Biochemist: The target is an SseB protein N-terminal domain-containing protein from Streptomycetaceae, possibly just one domain of it: MQYTGVGDALTLLAEFRAGLVLVPQISPGGPVWTGDQGGVRWIYAFTDEAELVSFATARAHQGGVLDYLTVYGARLLDVGVPAVGVPAGVALNVAGSMPMLFPPVRGIVPDAAAVDGR

The starting nanobody, numbered sequentially along its chain, is: QVQLVESGGGLVQAGGSLRLSCAASGYTSSISDYGWFRQAPGKEREGVAAMFSDGGGTLYADSVKGRFTISRDKGKNTVYLQMDSLKPEDTATYYCAAASSTSKNSGFDQWGQGTQVTVSS

The two are predicted to dock like this:
């Protein structure tokens, strides 16, 4: 069987790191949205406004236009995740057809922020 | 070739405030992001706050949300951490860190020497 999981994940990670994503904010210039699931704090990120709108709609957000910033995915993993102070990762396009998680494991986030110790 | 120097630490009573400064020198045009970390004796270093300089966005550890504010002096290479409503649990050595825009595979790769903050009860 040909490699079907890890290699695809590494390619997707590289593409995520190199691309710009939209990160919703609680207020202009303020903290970004996060959510807790599975013992991990997830920073929400979206590849475009349509994905962001889908997320807002799925969470029954009725406040009109969400504030967001645009950053490289690498900055969320390398700067954002370590600053959270608890196990953290990035959740990409979670209300869309191709959601993706970047969990706090070695090879995805900086080693100091990784929690894989099984 | 960036150097970071923290200042503003000290002894303060619980409920008090301190403002830490981080002065960056050298090839500072390569810095895109700043962060504050802390380490208490016997504990691992933990993130406190980060600032994305390209978009003005911030992140805070849950333990400091609403009490600490990261900010930057426009036009100067100085980053601040305003610490209000300080608690004994905030006692730690605080480190400034910077991430270069020229390396997408490295996070915080420049670190200061640290400044001590001690909060007495």
């Amino acid at each position: 069987m040909q490699y079907t999981g890890v290699g695809d994940a590494l390619t997707l990670l590289a593409e995520f790191r190199a691309g710009l994503v939209l990160v919703p904010q609680i207020s202009p210039g303020g903290p970004v949205w996060t959510g807790d699931q599975g013992g991990v704090r997830w920073i929400y990120a979206f590849t475009d406004e349509a994905e962001l709108v889908s997320f807002a709609t799925a969470r029954a957000h009725q406040g009109g236009v969400l504030d967001y910033l645009t950053v490289y995915g690498a900055r969320l993993l390398d700067v954002g995740v370590p600053a959270v102070g608890v196990p953290a990762g990035v959740a990409l396009n979670v209300a869309g057809s191709m959601p993706m998680l970047f969990p706090p494991v070695r090879g995805i986030v900086p080693d100091a922020a990784a929690v894989d110790g099984r | 070739q960036v150097q970071l120097v923290e200042s503003g630490g000290g002894l303060v009573q619980a409920g008090g405030s301190l403002r830490l400064s981080c002065a960056a020198s050298g090839y500072t045009s390569s810095i895109s992001d700043y962060g504050w970390f802390r380490q208490a004796p016997g504990k691992e270093r933990e993130g406190v706050a980060a600032m994305f300089s390209d978009g003005g966005g911030t992140l805070y550890a849950d333990s400091v949300k609403g009490r600490f504010t990261i900010s930057r002096d426009k036009g100067k290479n100085t980053v601040y951490l305003q610490m209000d409503s300080l608690k004994p649990e905030d006692t730690a050595t605080y480190y400034c860190a910077a991430a270069s825009s020229t390396s997408k595979n490295s996070g915080f790769d420049q670190w200061g020497q640290g400044t001590q903050v001690t909060v007495s009860s």

Structural biologist: Every structure and binding outcome here is computed, and none has been checked by experiment.

Biochemist: What is your verdict on L59→N in the binder's CDR2: help, hindrance or neither?

Structural biologist: A large predicted hindrance. Leucine rests against the target's V32 and G80, while the asparagine variant has no reliable pose. A polar amide probably suits that nonpolar patch poorly.

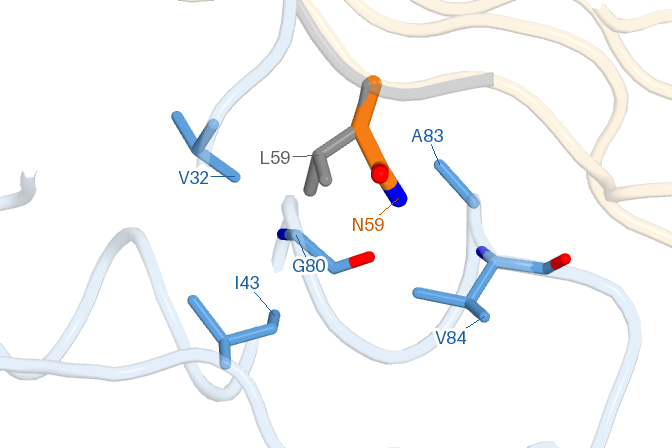
L59→N overlaid on the earlier pose near target V32 and G80, with the old side chain gray, the new one orange and target residues blue. Only one of the repeated predictions is pictured each time, with dashes for its possible hydrogen bonds; the description keeps to bonds found in a majority of the models.

Biochemist: Does G107→Y in CDR3 make this a better binder?

Structural biologist: No, a worse one, as modelled. Glycine only grazes the target's D78, and with tyrosine the binder cannot be placed confidently. The loop may need glycine's small size or flexibility.

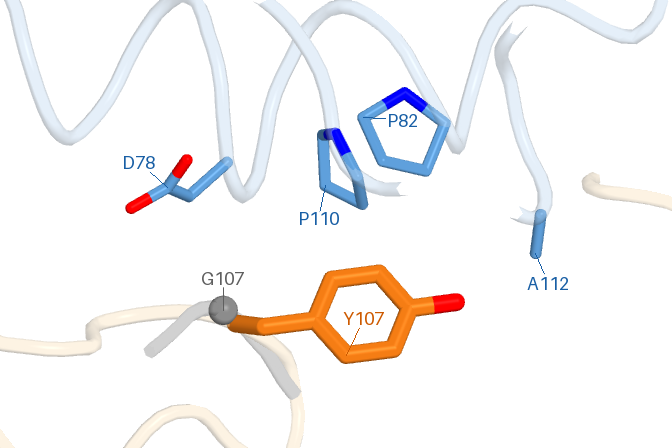
G107→Y with target D78, P82 and P110.

Biochemist: Does F108→Y, next door, strengthen the hold on the target?

Structural biologist: Yes, predicted binding strengthens greatly. Phenylalanine lies against the target's V79. Tyrosine keeps that contact, reaches P82 and hydrogen bonds to the V79 backbone. The added hydroxyl seems to anchor the ring against this helical stretch. This becomes the best design so far.

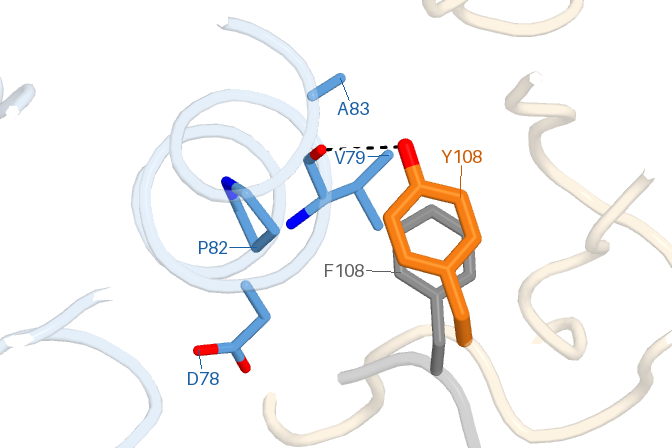
F108→Y with target V79 and P82.

Biochemist: With Y108 in place, does A99→R in CDR3 help or hinder?

Structural biologist: It hinders badly in the prediction. Alanine just brushes the target's V79, and arginine leaves no dependable pose. A long, charged side chain may not fit beside that valine.

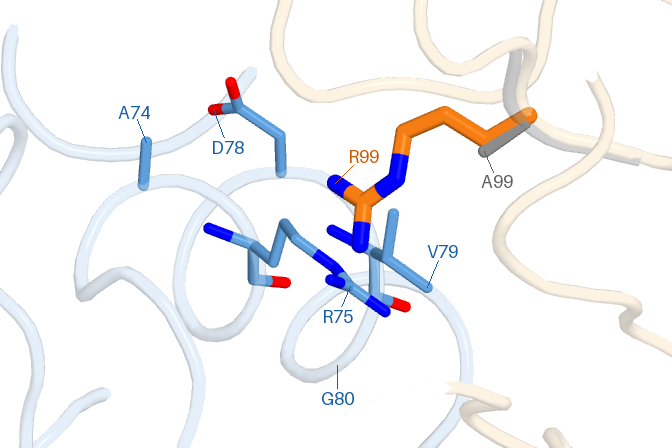
A99→R overlaid on the earlier pose near target R75, D78 and V79.

Biochemist: Do D33→E in CDR1 and Y108→I make a better binder?

Structural biologist: No, a far worse one is predicted, with no trustworthy pose. D33 forms a salt bridge with the target's R75 and touches V79. Glutamate keeps the charge but is longer, while isoleucine lacks the ring and hydroxyl that Y108 uses. Either could be responsible.

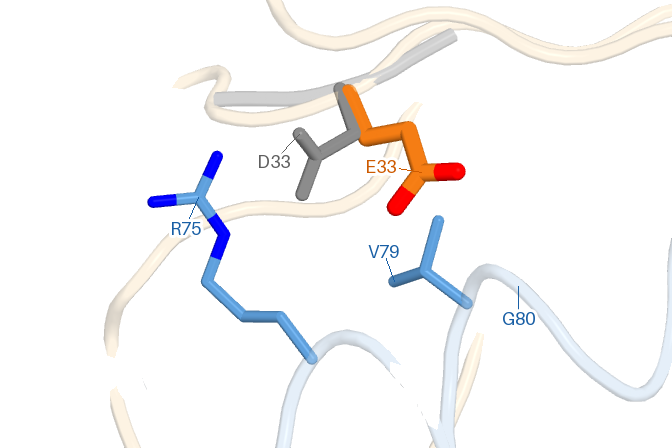
D33→E overlaid on the earlier pose near target R75 and V79.

Biochemist: Do G56→L and T58→D, both in CDR2, tighten the grip?

Structural biologist: No, modelled binding weakens sharply, and the pose becomes uncertain. G56 skims the target's loop at Q25, G29 and G30. T58 pairs backbone to backbone with G30 and V32, and its side chain also hydrogen bonds to G30. Extra bulk or charge might disturb that close pairing.

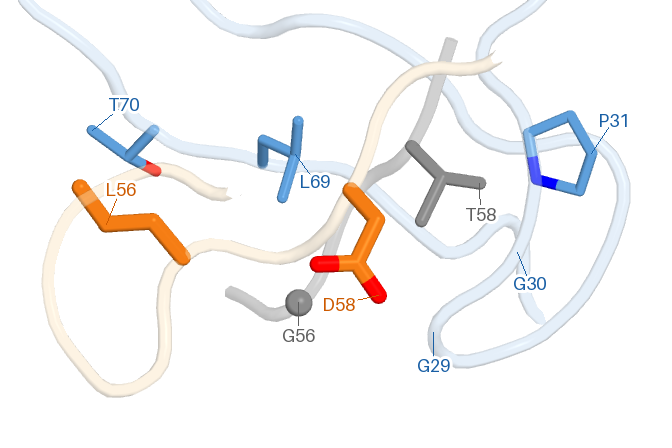
G56→L and T58→D with target G29, G30 and P31.

Biochemist: What about L59→Q with Y108→F: help, hindrance or neither?

Structural biologist: A major predicted hindrance, without a credible pose. In the best design so far, L59 nestles against the target's V32, I43 and G80. Glutamine puts a polar group there, and phenylalanine removes the hydroxyl at 108, so both anchors may suffer.

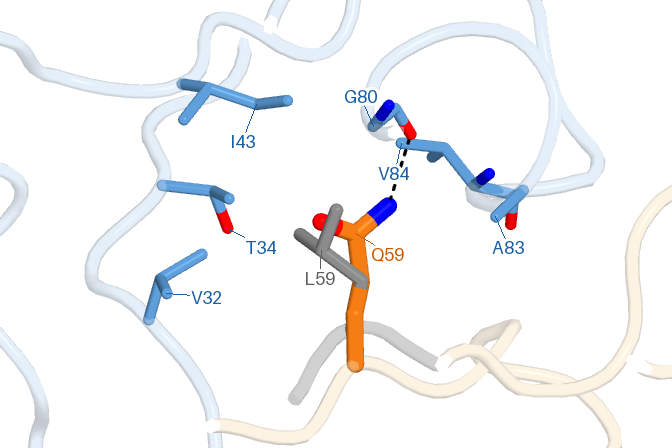
L59→Q with target V32, I43 and G80.

Biochemist: Is the binder better with G107→R and Y108→F?

Structural biologist: No, it is predicted to be much worse. Arginine only grazes the target's D78, as glycine does, and forms no salt bridge. F108 keeps V79 but loses the hydrogen bond and P82. The binder's S106 gains contact with target R75, which apparently cannot compensate.

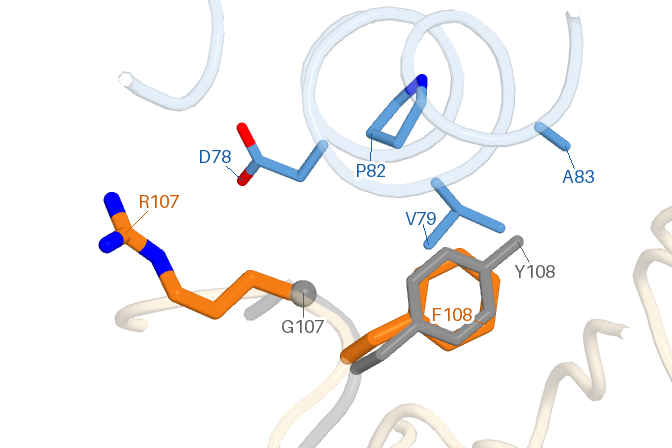
G107→R and Y108→F with target D78, V79 and P82.

Biochemist: Do K104→F and N105→Y in CDR3 strengthen binding?

Structural biologist: No, computed binding is far weaker. Both original residues hydrogen bond to the target's R17, K104 through its backbone. With the two aromatics there is no reliable pose, perhaps because this polar edge favors a loop shape they disrupt.

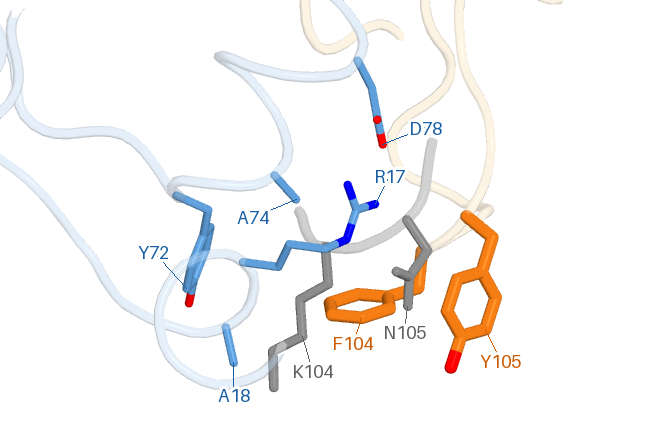
K104→F and N105→Y overlaid on the earlier pose near target R17, Y72 and D78.

Biochemist: And your verdict on K104→W alone?

Structural biologist: A large hindrance in the model. The backbone hydrogen bond to the target's R17 disappears, the binder shifts, and tryptophan makes only glancing contact with R75. A side chain can apparently matter even when the backbone makes the contact, perhaps by shaping the loop.

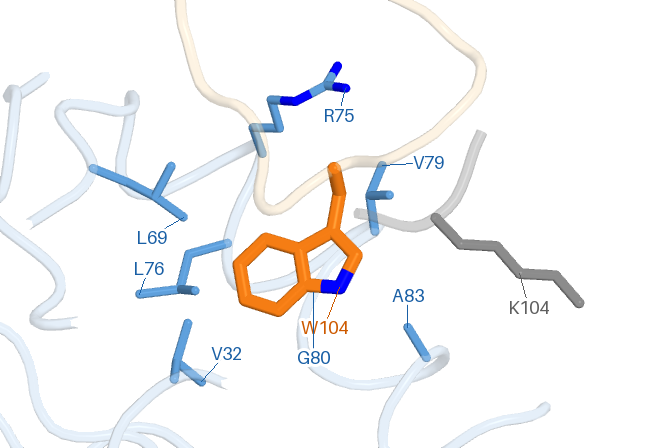
K104→W near target R75 and V79, with the old binder overlaid on the new pose.

Biochemist: Do F52→Y and G56→A in CDR2 improve the binder?

Structural biologist: No, the prediction is far worse and gives no confident placement. F52 sits among the target's L69, R75, L76, V79 and G80. A hydroxyl could be unwelcome in that largely nonpolar site, or alanine could crowd the loop at G29. This trial cannot separate the two.

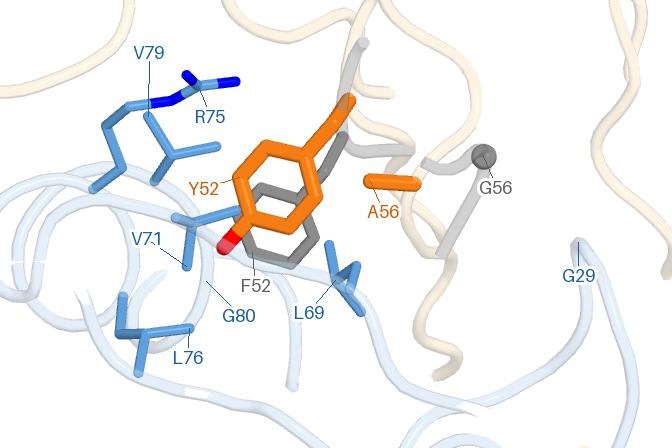
F52→Y and G56→A overlaid on the earlier pose near target G29, L69, L76 and V79.

Biochemist: Does pairing S103→D in CDR3 with Y108→F strengthen the hold?

Structural biologist: No, predicted binding gets weaker. Serine rests on the target's Y72, whereas aspartate merely brushes R75 without a salt bridge. F108 again keeps only V79. That fits the hydroxyl's earlier benefit, though the aspartate's share is unknown.

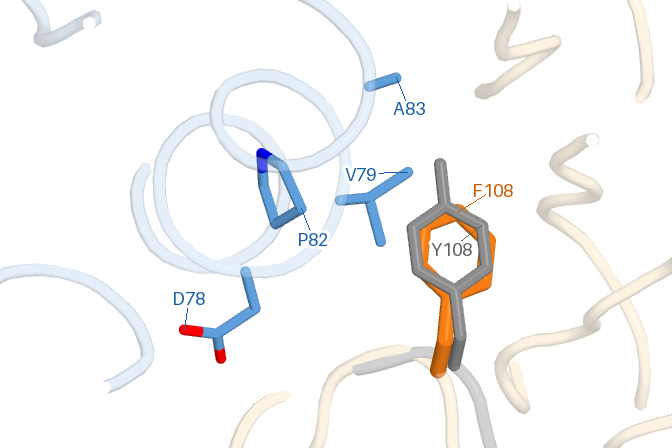
Y108→F with target V79 and P82.

Biochemist: Are S32→Q and D33→G in CDR1 a help, a hindrance or neither?

Structural biologist: A predicted help. In the best design so far, S32 hardly reaches the target's R75, but glutamine lies against it and forms a hydrogen bond. Glycine gives up the R75 salt bridge and most contact with V79, and the binder's F52 loses target G80. Glutamine's reach may outweigh those losses, or glycine may give it room. Both swaps join Y108 in the new best design so far.

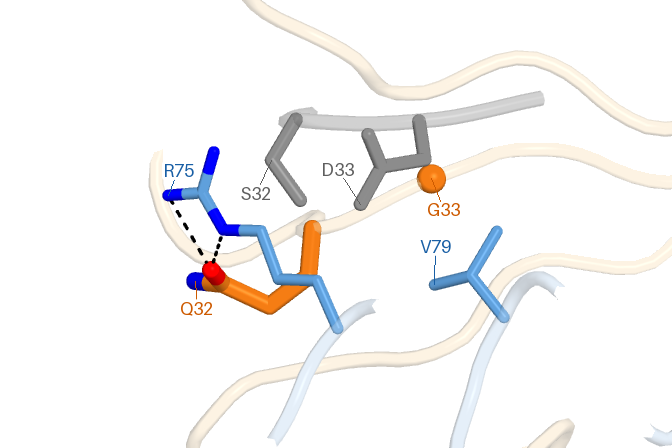
S32→Q and D33→G with target R75 and V79.

Biochemist: From there, do D54→W and G56→L in CDR2 make a better binder?

Structural biologist: No, a much worse one, as computed. D54 forms a salt bridge with the target's R75, while tryptophan finds no stable contact. L56 gains a backbone hydrogen bond to target Q25, but F52 loses target L69 and T58 loses its backbone pairing with G30. The disturbance seems to spread through CDR2.

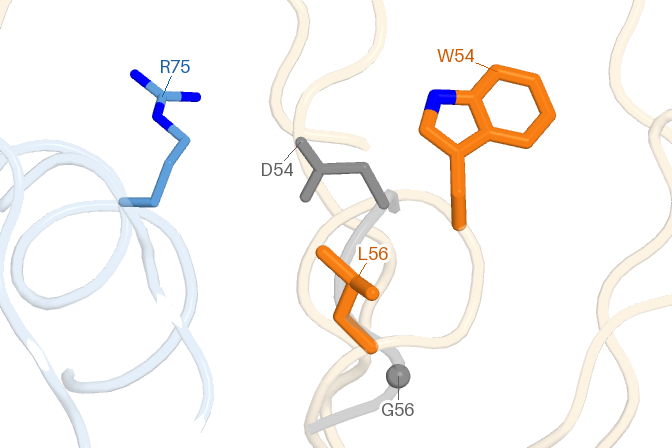
D54→W and G56→L with target R75.

Biochemist: Do L59→R and N105→E strengthen binding?

Structural biologist: No, it is predicted to weaken greatly, with no dependable pose. N105 now only skirts the target's R17, D78 and P110, so glutamate would face mixed charges. Arginine brings a charge to leucine's nonpolar site on V32, I43 and G80. I suspect the arginine, given the other polar swaps at 59, but it is not isolated here.

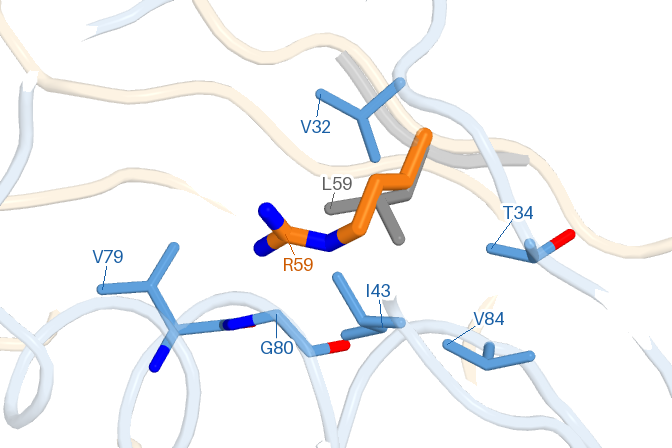
L59→R overlaid on the earlier pose near target V32, I43 and G80.

Biochemist: How do you judge G33→N with F52→P?

Structural biologist: A severe predicted hindrance, and the binder cannot be placed reliably. G33 just touches the target's V79, while F52 covers L69, R75, L76 and V79. Proline removes that aromatic surface and constrains the backbone, and asparagine might crowd the binder's Q32.

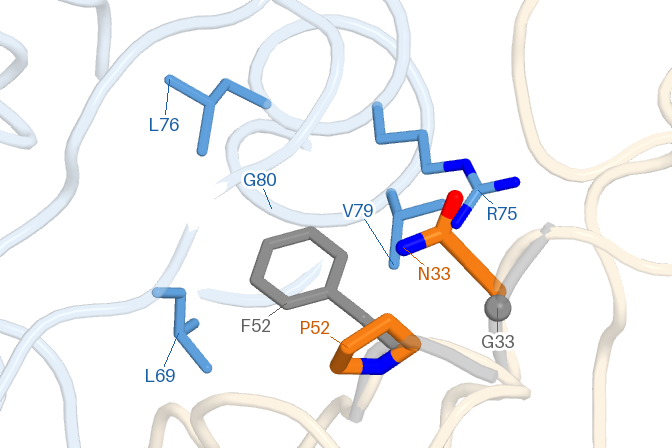
G33→N and F52→P overlaid on the earlier pose near target L69, R75, L76 and V79.

Biochemist: Does Y108→K make this a better binder?

Structural biologist: No, a far worse one in the model, with no convincing pose. Lysine can donate hydrogen bonds, but it probably cannot replace a flat ring against the target's V79 and P82 while holding a donor at the V79 backbone.

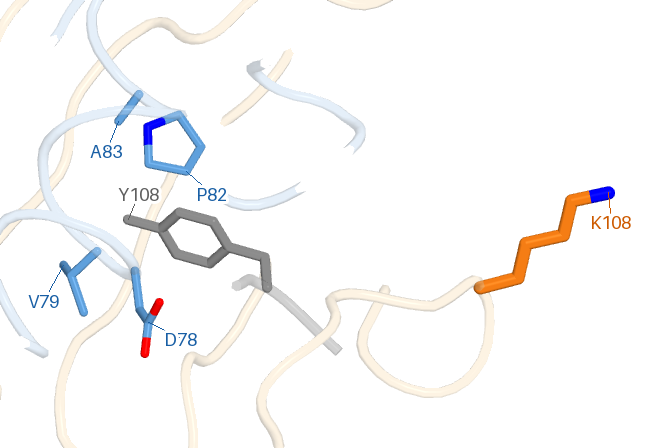
Y108→K overlaid on the earlier pose near target D78, V79 and P82.

Biochemist: Which design comes out best overall?

Structural biologist: The one carrying S32→Q, D33→G and F108→Y. It is predicted to be far better than the start, though its interface is only moderately confident. Its sequence is: QVQLVESGGGLVQAGGSLRLSCAASGYTSSIQGYGWFRQAPGKEREGVAAMFSDGGGTLYADSVKGRFTISRDKGKNTVYLQMDSLKPEDTATYYCAAASSTSKNSGYDQWGQGTQVTVSS

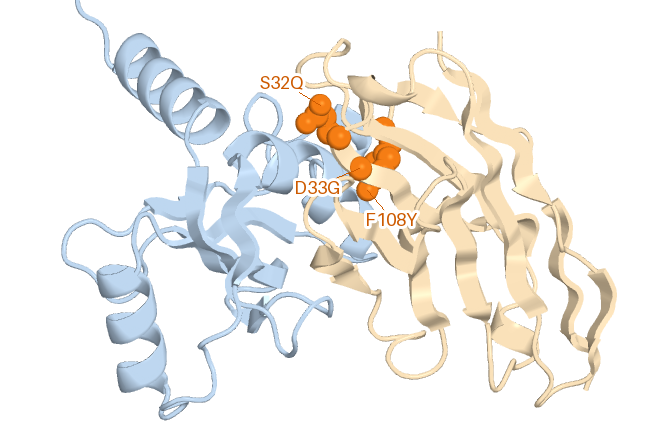
The whole final complex, with the target pale blue, the binder pale orange and side chains that differ from the start as orange spheres.

Biochemist: So what does this target want from a binder?

Structural biologist: The predictions favor nonpolar cover for the target's helical stretch from R75 to A83 and the strands beside it. Tyrosine at binder position 108 has the clearest support, combining a ring against V79 and P82 with a backbone hydrogen bond. Leucine at 59 suits target V32, I43 and G80, and phenylalanine at 52 suits L69, L76 and V79.

Target R75 is best met by the binder's Q32, paired with G33, and the acidic D54. Binder T58 pairs with the target backbone at G30 and V32. The framework contributes too, although no trial probes it: F37 rests on target P82 and A83, Y60 rests on P31, and D62 forms a salt bridge with R41, despite the like charge of binder K65 nearby.

The predictions argue against polar or charged residues at binder position 59, losing the tyrosine at 108, aromatics at 104, and large side chains at 99 or 107. They also favor leaving G56 small, though it only ever changes alongside another swap. A residue that makes little contact with this target does not necessarily have room to grow.